Client: The target is a DUF465 domain-containing protein from Betaproteobacteria.

Target sequence: MSNKSHLFPEYRELINELKASDSDFLEIFKQHDELDQQIRNMEHGTERGAHIEIENMKKEKLLLKDALYASLRKASAN

Starting nanobody, numbered sequentially: DVQLVESGGGLVQPGGSLRLSCAASESIPPYYRMAWYRQGPGEQRELVAVILGKSIPVYADSVKGRFTISRDNAKNMVYLLMSNLRPEDTAVYYCNRRYWNPWGQGTQVTVSS

Predicted starting complex, target first:
Amino acid sequence: MSNKSHLFPEYRELINELKASDSDFLEIFKQHDELDQQIRNMEHGTERGAHIEIENMKKEKLLLKDALYASLRKASAN
Amino acid sequence: DVQLVESGGGLVQPGGSLRLSCAASESIPPYYRMAWYRQGPGEQRELVAVILGKSIPVYADSVKGRFTISRDNAKNMVYLLMSNLRPEDTAVYYCNRRYWNPWGQGTQVTVSS
């Protein structure tokens, strides 16, 4: 289990709850985690041509993070 | 690698609607991530929408509530339904399956009165 993915540590228990109860949240969380791992792997062995791909991957990762945060904020307000 | 062909662009007035299509040359594994990007005049290409799993959309803030991404795996198609179009939506729109795939020619959307 990677501890490097400390997304929103203040929401740790709510994240675990939503991963179990909200299939959309789970899919977005899994995609974010996979993308994070892929970005890290490519940065260590990336050729120059792949740099543009890494930038696009980072932008998508941020989009997924924002979507996760929106779900957490909504759930925590209830 | 799978070839992707964008279509459905055109000239439309502000407030109008268009549906873009992304046709794949081969069957894509079902539920594989697909995305739409766009590049406006003099701008960098920017992410617009992503579809994950069967039907899970994620949108950039600039298009939320106006654009809808969807897929039809039986036809190897991904769609972007654009509503309430604004002049700032003017761009070449591209679809994308893998980050390292070459970009296609895209489809031009022009929003102008």
């Amino acid at each position: 289990m990677s501890n490097k993915s400390h997304l929103f540590p203040e929401y740790r228990e709510l994240i675990n709850e939503l991963k179990a109860s909200d299939s959309d949240f789970l899919e977005i969380f899994k995609q974010h985690d996979e993308l994070d791992q892929q970005i890290r792997n490519m940065e260590h062995g990336t050729e120059r041509g792949a740099h543009i791909e890494i930038e696009n991957m980072k932008k998508e990762k941020l989009l997924l993070k924002d979507a996760l945060y929106a779900s957490l904020r909504k759930a925590s307000a209830n | 690698d799978v070839q992707l062909v964008e279509s459905g662009g055109g000239l439309v007035q502000p407030g109008g609607s268009l549906r873009l299509s992304c046709a794949a040359s081969e069957s894509i594994p079902p539920y594989y991530r697909m995305a739409w990007y766009r590049q406006g005049p003099g701008e960098q290409r920017e992410l617009v929408a992503v579809i994950l799993g069967k039907s899970i959309p994620v949108y950039a803030d600039s298009v939320k509530g106006r654009f809808t991404i969807s897929r039809d795996n039986a036809k190897n198609m991904v769609y972007l339904l654009m509503s309430n179009l604004r002049p700032e939506d003017t761009a070449v729109y591209y679809c994308n399956r893998r980050y390292w795939n070459p970009w296609g020619q895209g489809t031009q959307v022009t929003v102008s009165s």

All structures and outcomes here are model predictions, and experiments might show something different.

The first variant combines Y59K and Y99V. The binder's Tyr59 only grazes the target's Leu63, while Tyr99 in CDR3 rests against Leu35, Met57 and Glu60 and hydrogen-bonds to that glutamate. How does it fare?

Consultant: It is strongly disfavored by the calculation, with no reliable binding pose. Valine is short and has no hydroxyl, so it probably cannot replace tyrosine's contacts, though Y59K may share the blame. The starting design remains the parent.

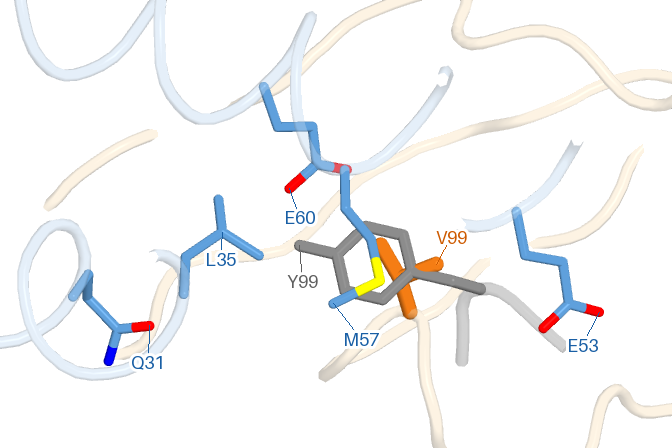
The binder's Y99V near the target's Leu35, Met57 and Glu60, with the old side chain gray, the new one orange and target residues blue. Throughout, dashed lines are the polar contacts of just the one model drawn; the text goes by what most predictions agree on, which may be fewer bonds.

Client: What about R33N, V50Y and V58I together? The binder's Arg33 in CDR1 forms a salt bridge with the target's Glu60. In CDR2, Val50 touches Glu60 too, and Val58 lies against Leu63 and Leu64.

Consultant: The calculation heavily disfavors them and cannot place the binder with confidence. Asparagine gives up the charge pairing, and tyrosine may crowd the space valine fills, but these effects cannot be separated.

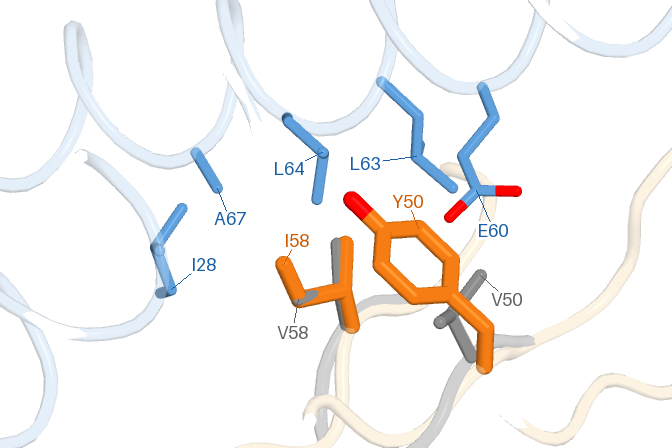
V58I and V50Y overlaid on the parent's pose, near the target's Glu60, Leu63 and Leu64.

Client: And L52F alone? The binder's Leu52, in CDR2, sits against the target's Ile28 and Gln31.

Consultant: That swap is sharply disfavored, and no dependable pose emerges. Both side chains are hydrophobic, so the likely problem is shape: a broad, rigid ring may not fit where leucine does.

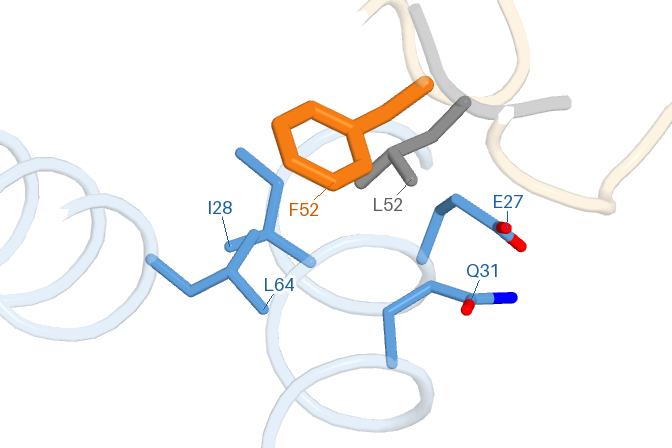
L52F beside the target's Ile28, Gln31 and Leu64.

Client: Next come Y32P, Y99R and W100L. The binder's Tyr32 makes no lasting target contact, Tyr99 has its hydrogen bond to Glu60, and Trp100 brushes the target's Gln38 and Glu53.

Consultant: This variant is favored by the calculation and becomes the parent. Arg99 keeps the contacts with Leu35, Met57 and Glu60 and now forms a salt bridge with the glutamate. Leu100 settles against Met42 and Glu53, while Pro32 makes no steady contact. Arginine plausibly suits this spot because its long stem covers nonpolar surface while its tip meets the acid, although no swap can be credited individually.

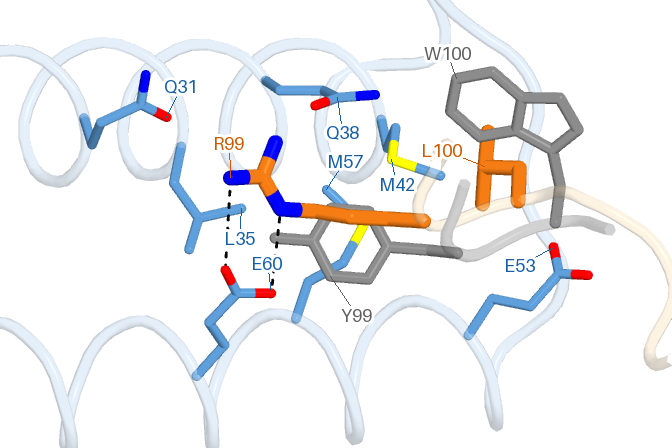
Y99R and W100L among the target's Leu35, Met42, Glu53, Met57 and Glu60.

Client: What does R33E do to that parent? It reverses the charge of a binder residue paired with the target's Glu60.

Consultant: The calculation disfavors it. Glu33 hardly reaches Glu60, Arg99 loses its salt bridge and its Leu35 contact, and Leu100 leaves Met42. The binder's Arg98 instead pairs with Glu60 and hydrogen-bonds to Gln31. Repulsion between the acids probably rearranges CDR3, with Arg98 compensating only partly.

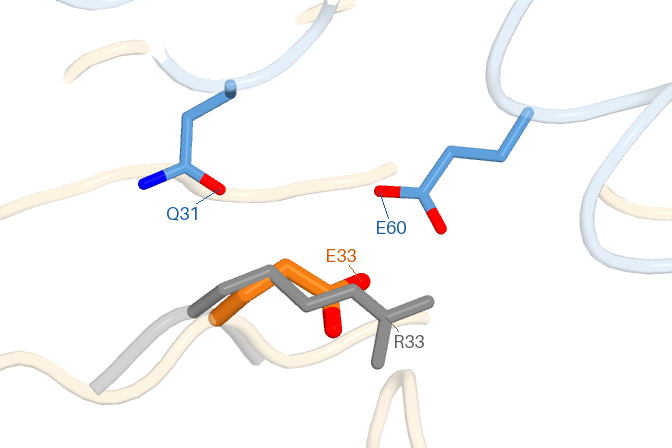
R33E with the target's Gln31 and Glu60.

Client: Suppose the swaps are R33H, R99H and L100K. Both binder arginines pair with the target's Glu60, and Leu100 touches Met42 and Glu53.

Consultant: That combination is disfavored by a wide margin. His33 contacts and hydrogen-bonds to Gln31, His99 keeps only Met57, and Lys100 merely skims Glu53. Arg98 moves in toward Gln31, Leu35 and Glu60. Histidine is shorter and mostly uncharged, so losing the salt bridges is a likely cost, alongside the lost Met42 contact.

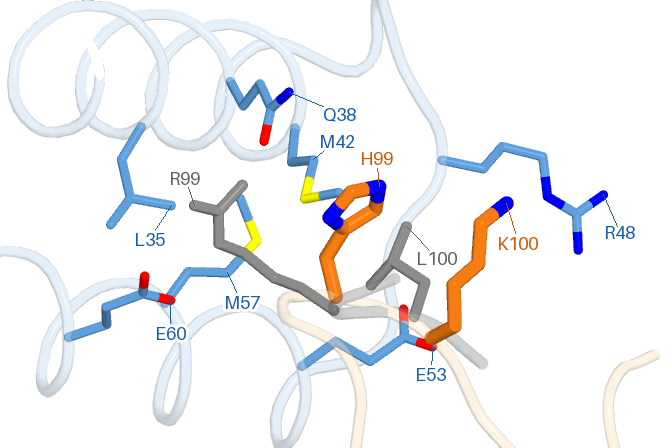
R99H and L100K near the target's Met42, Glu53, Met57 and Glu60.

Client: How about L100F alone, replacing the binder leucine that lies against Met42 and Glu53?

Consultant: The calculation is essentially indifferent, so the parent keeps leucine. Phe100 touches the same target residues, suggesting room for a ring here but no benefit from it.

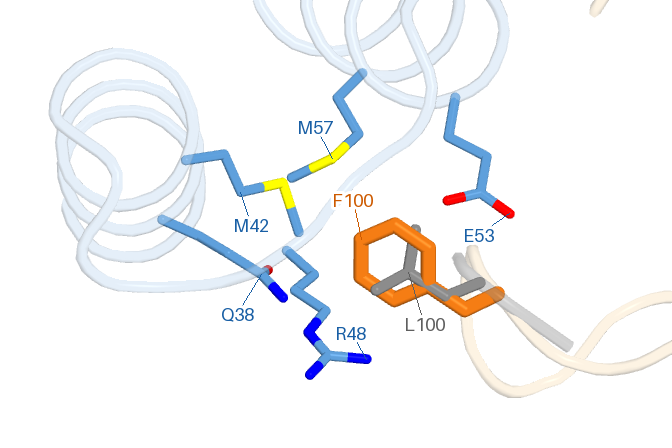
L100F beside the target's Met42 and Glu53.

Client: What happens with N101G? The binder's Asn101, in CDR3, has no consistent contact with the target.

Consultant: The swap is favored, and it is carried forward into the parent. Gly101 makes a backbone hydrogen bond to the target's Glu53, although the framework's Leu47 loses contact with Leu63. Having no side chain, glycine may let the loop bend so that its backbone reaches the glutamate.

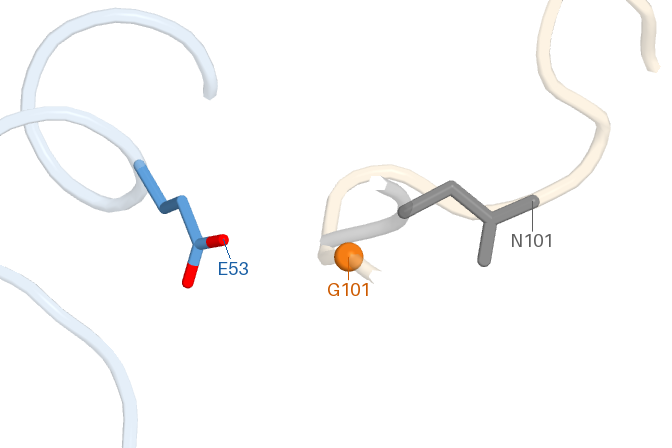
N101G next to the target's Glu53.

Client: And R33I, which puts a hydrophobic residue in place of the binder arginine paired with Glu60?

Consultant: It is strongly disfavored by the calculation, which finds no trustworthy pose. Isoleucine offers the acid neither charge nor hydrogen bonds. Together with R33E, this suggests that arginine's long, positive side chain matters here.

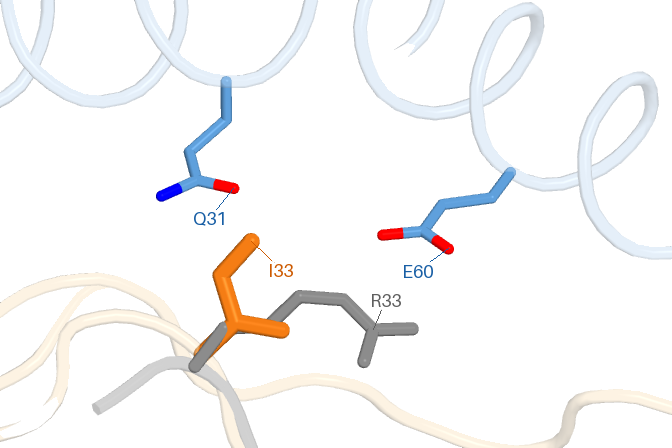
R33I overlaid on the parent's pose, by the target's Gln31 and Glu60.

Client: Take L52D, R99L and L100I. The binder's Leu52 meets Ile28 and Gln31, and Leu100 meets Met42 and Glu53. Arg99 by now hydrogen-bonds to the target's Gln31 and Gln38, besides touching Leu35 and Met57 and pairing with Glu60.

Consultant: The set is heavily disfavored, and the binder's placement becomes uncertain. Aspartate would put a charge against nonpolar Ile28, and Leu99 cannot make arginine's polar bonds. Either could be responsible, and the effect of L100I cannot be read from this variant.

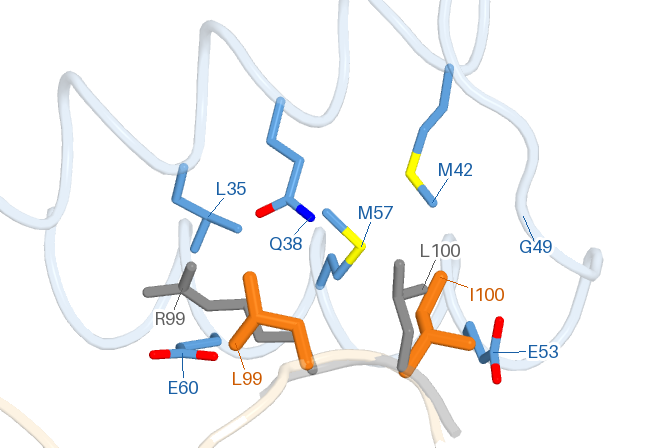
R99L and L100I overlaid on the parent's pose, near the target's Leu35, Met42, Glu53 and Glu60.

Client: What about G53V? The binder's Gly53, in CDR2, lightly touches the target's Glu27.

Consultant: The calculation disfavors it sharply. Val53 does lean against Glu27, and the binder's Lys54 gains a hydrogen bond to Ser23. But Ile56 loses Glu27, Val58 loses Leu64, and Arg99 loses its bond to Gln38. The added bulk probably reshapes the loop and displaces more useful contacts.

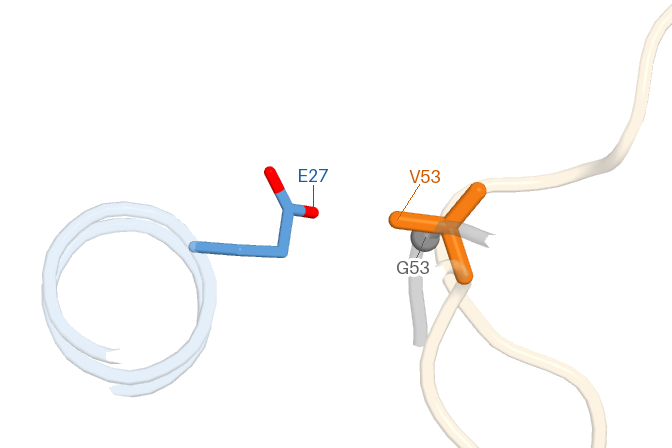
G53V beside the target's Glu27.

Client: How do L100M and G101T fare? The binder's Leu100 rests against Met42 and Glu53, and Gly101 bonds to Glu53 through its backbone.

Consultant: They are plainly disfavored. Met100 preserves leucine's contacts, but Thr101 loses the hydrogen bond and only brushes Glu53. That points toward the branched threonine restricting the backbone, though methionine's share is not isolated.

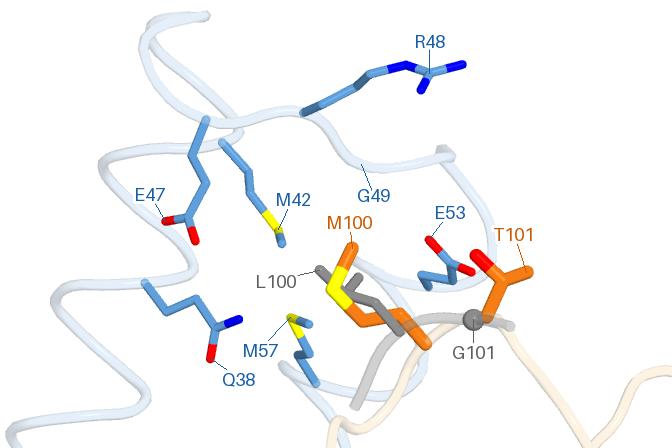
L100M and G101T near the target's Met42 and Glu53.

Client: Consider I56R with L100R. The binder's Ile56, in CDR2, lies along the target's Asp24, Glu27 and Ile28, and Leu100 adjoins Met42 and Glu53.

Consultant: This pair is strongly disfavored by the calculation, leaving no convincing pose. Both arginines would have acids nearby, but that is apparently insufficient. The original residues may matter for their compact nonpolar surface, and either swap could dominate.

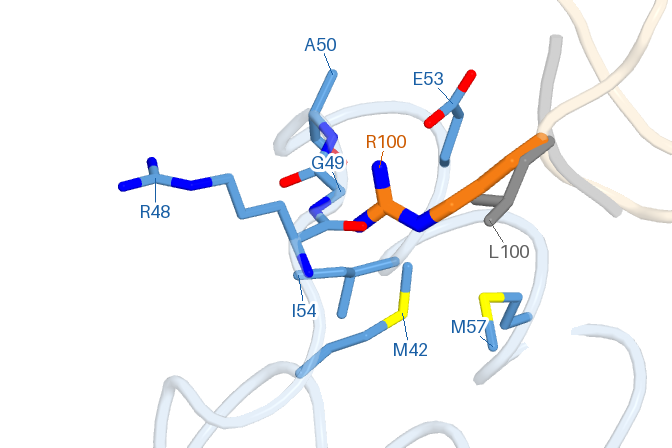
L100R overlaid on the parent's pose, near the target's Met42, Arg48 and Glu53.

Client: And I56N by itself, at that same binder contact with Asp24, Glu27 and Ile28?

Consultant: Again the calculation is heavily against the variant and settles on no pose. Asparagine is similar in size but polar, which suggests this position needs hydrophobic contact with Ile28 and the carbon stems of the neighboring acids.

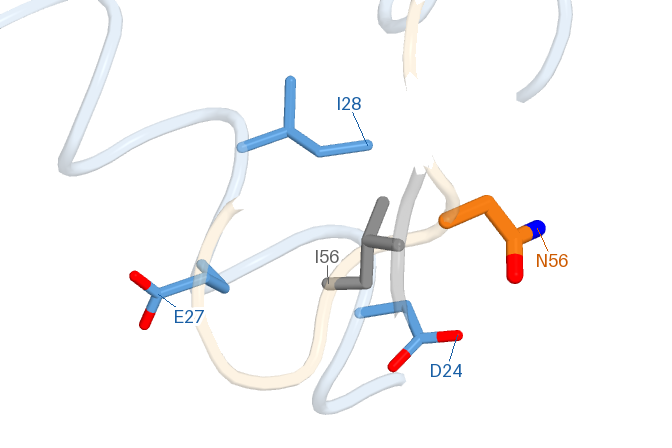
I56N overlaid on the parent's pose, beside the target's Asp24, Glu27 and Ile28.

Client: What does V58F do? The binder's Val58 nestles against the target's Leu63 and Leu64.

Consultant: It is disfavored by a large margin, and the pose shifts. Phe58 meets the target's Asn56, Lys59, Glu60 and Leu63, while the binder's Leu52 trades Ile28 for Leu64. In the framework, Gln44 loses the target's Ile52 and Arg45 loses its backbone bond to Asn56. The ring seems too large for valine's site, forcing the whole binder to move.

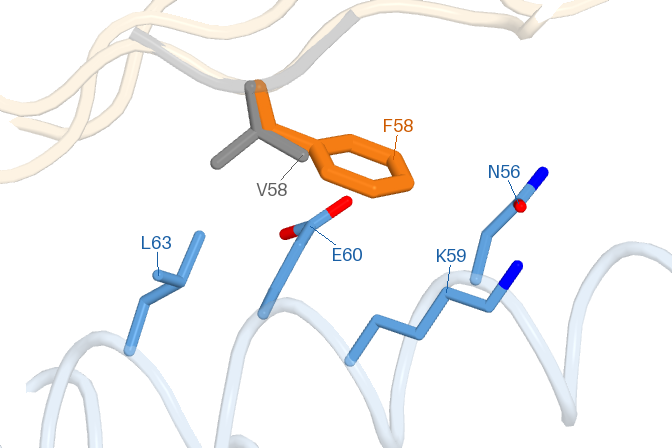
V58F with the parent overlaid on the variant's pose, near the target's Asn56, Lys59, Glu60 and Leu63.

Client: And V58L with L100I? The binder's Val58 contacts Leu63 and Leu64, and Leu100 contacts Met42 and Glu53.

Consultant: The calculation favors this variant, making it the parent. Leu58 keeps both target leucines, Ile100 retains Glu53 but not Met42, and the binder's Arg98 gains a backbone hydrogen bond to Gln38. Leucine may fill the site more fully than valine without a ring's bulk, but neither swap is isolated.

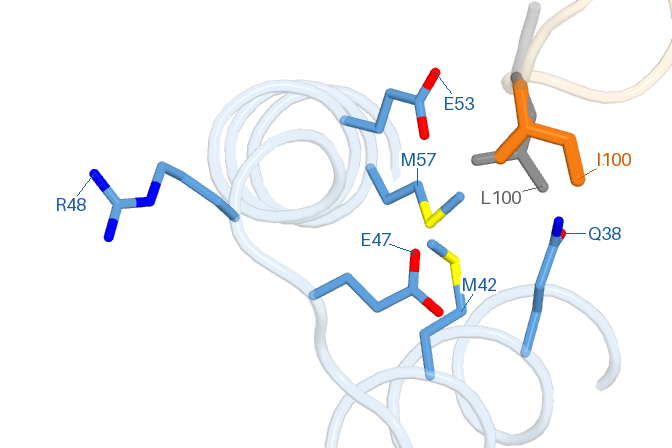
L100I near the target's Gln38, Met42 and Glu53.

Client: Which design is best overall?

Consultant: That last variant, which carries Y32P, V58L, Y99R, W100I and N101G. It is strongly favored over the start, with a confidently predicted interface.

Final sequence: DVQLVESGGGLVQPGGSLRLSCAASESIPPYPRMAWYRQGPGEQRELVAVILGKSIPLYADSVKGRFTISRDNAKNMVYLLMSNLRPEDTAVYYCNRRRIGPWGQGTQVTVSS

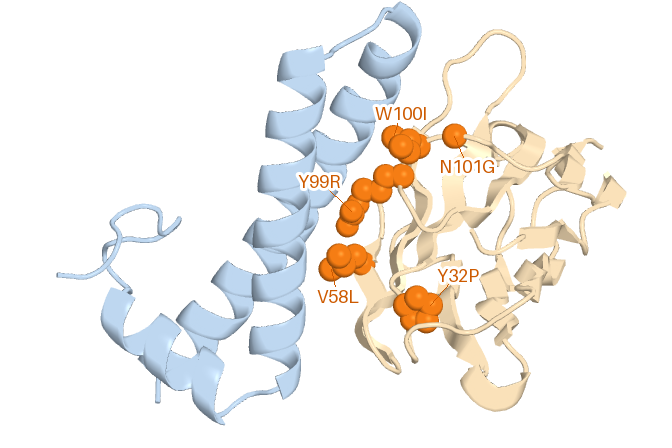
The whole final complex, with the target pale blue, the binder pale orange and side chains that differ from the start as orange spheres.

Client: So what does this target want from a binder?

Consultant: The predictions favor a binder that covers its helices with well-fitted nonpolar residues and supplies positive charge at Glu60. The binder's Arg33 and Arg99 both pair with that acid, and Arg99 also covers Leu35 and Met57 and bonds to Gln31 and Gln38.

In CDR2, they favor medium-sized aliphatic side chains: Leu52 and Ile56 around the target's Ile28, and Leu58 against Leu63 and Leu64. In CDR3, position 100 accommodates several hydrophobic shapes, and glycine at 101 allows a backbone bond to Glu53. The binder's Tyr37, Gln44, Arg45, Leu47 and Val50 add contacts along the target's Ile52, Asn56 and Glu60, though none is varied alone.

The predictions argue against replacing Arg33, putting phenylalanine at binder positions 52 or 58, making 56 polar, or adding bulk at Gly53. More tentatively, since those swaps come in combinations, they discourage shorter side chains at 99, positive charge at 100 and threonine at 101.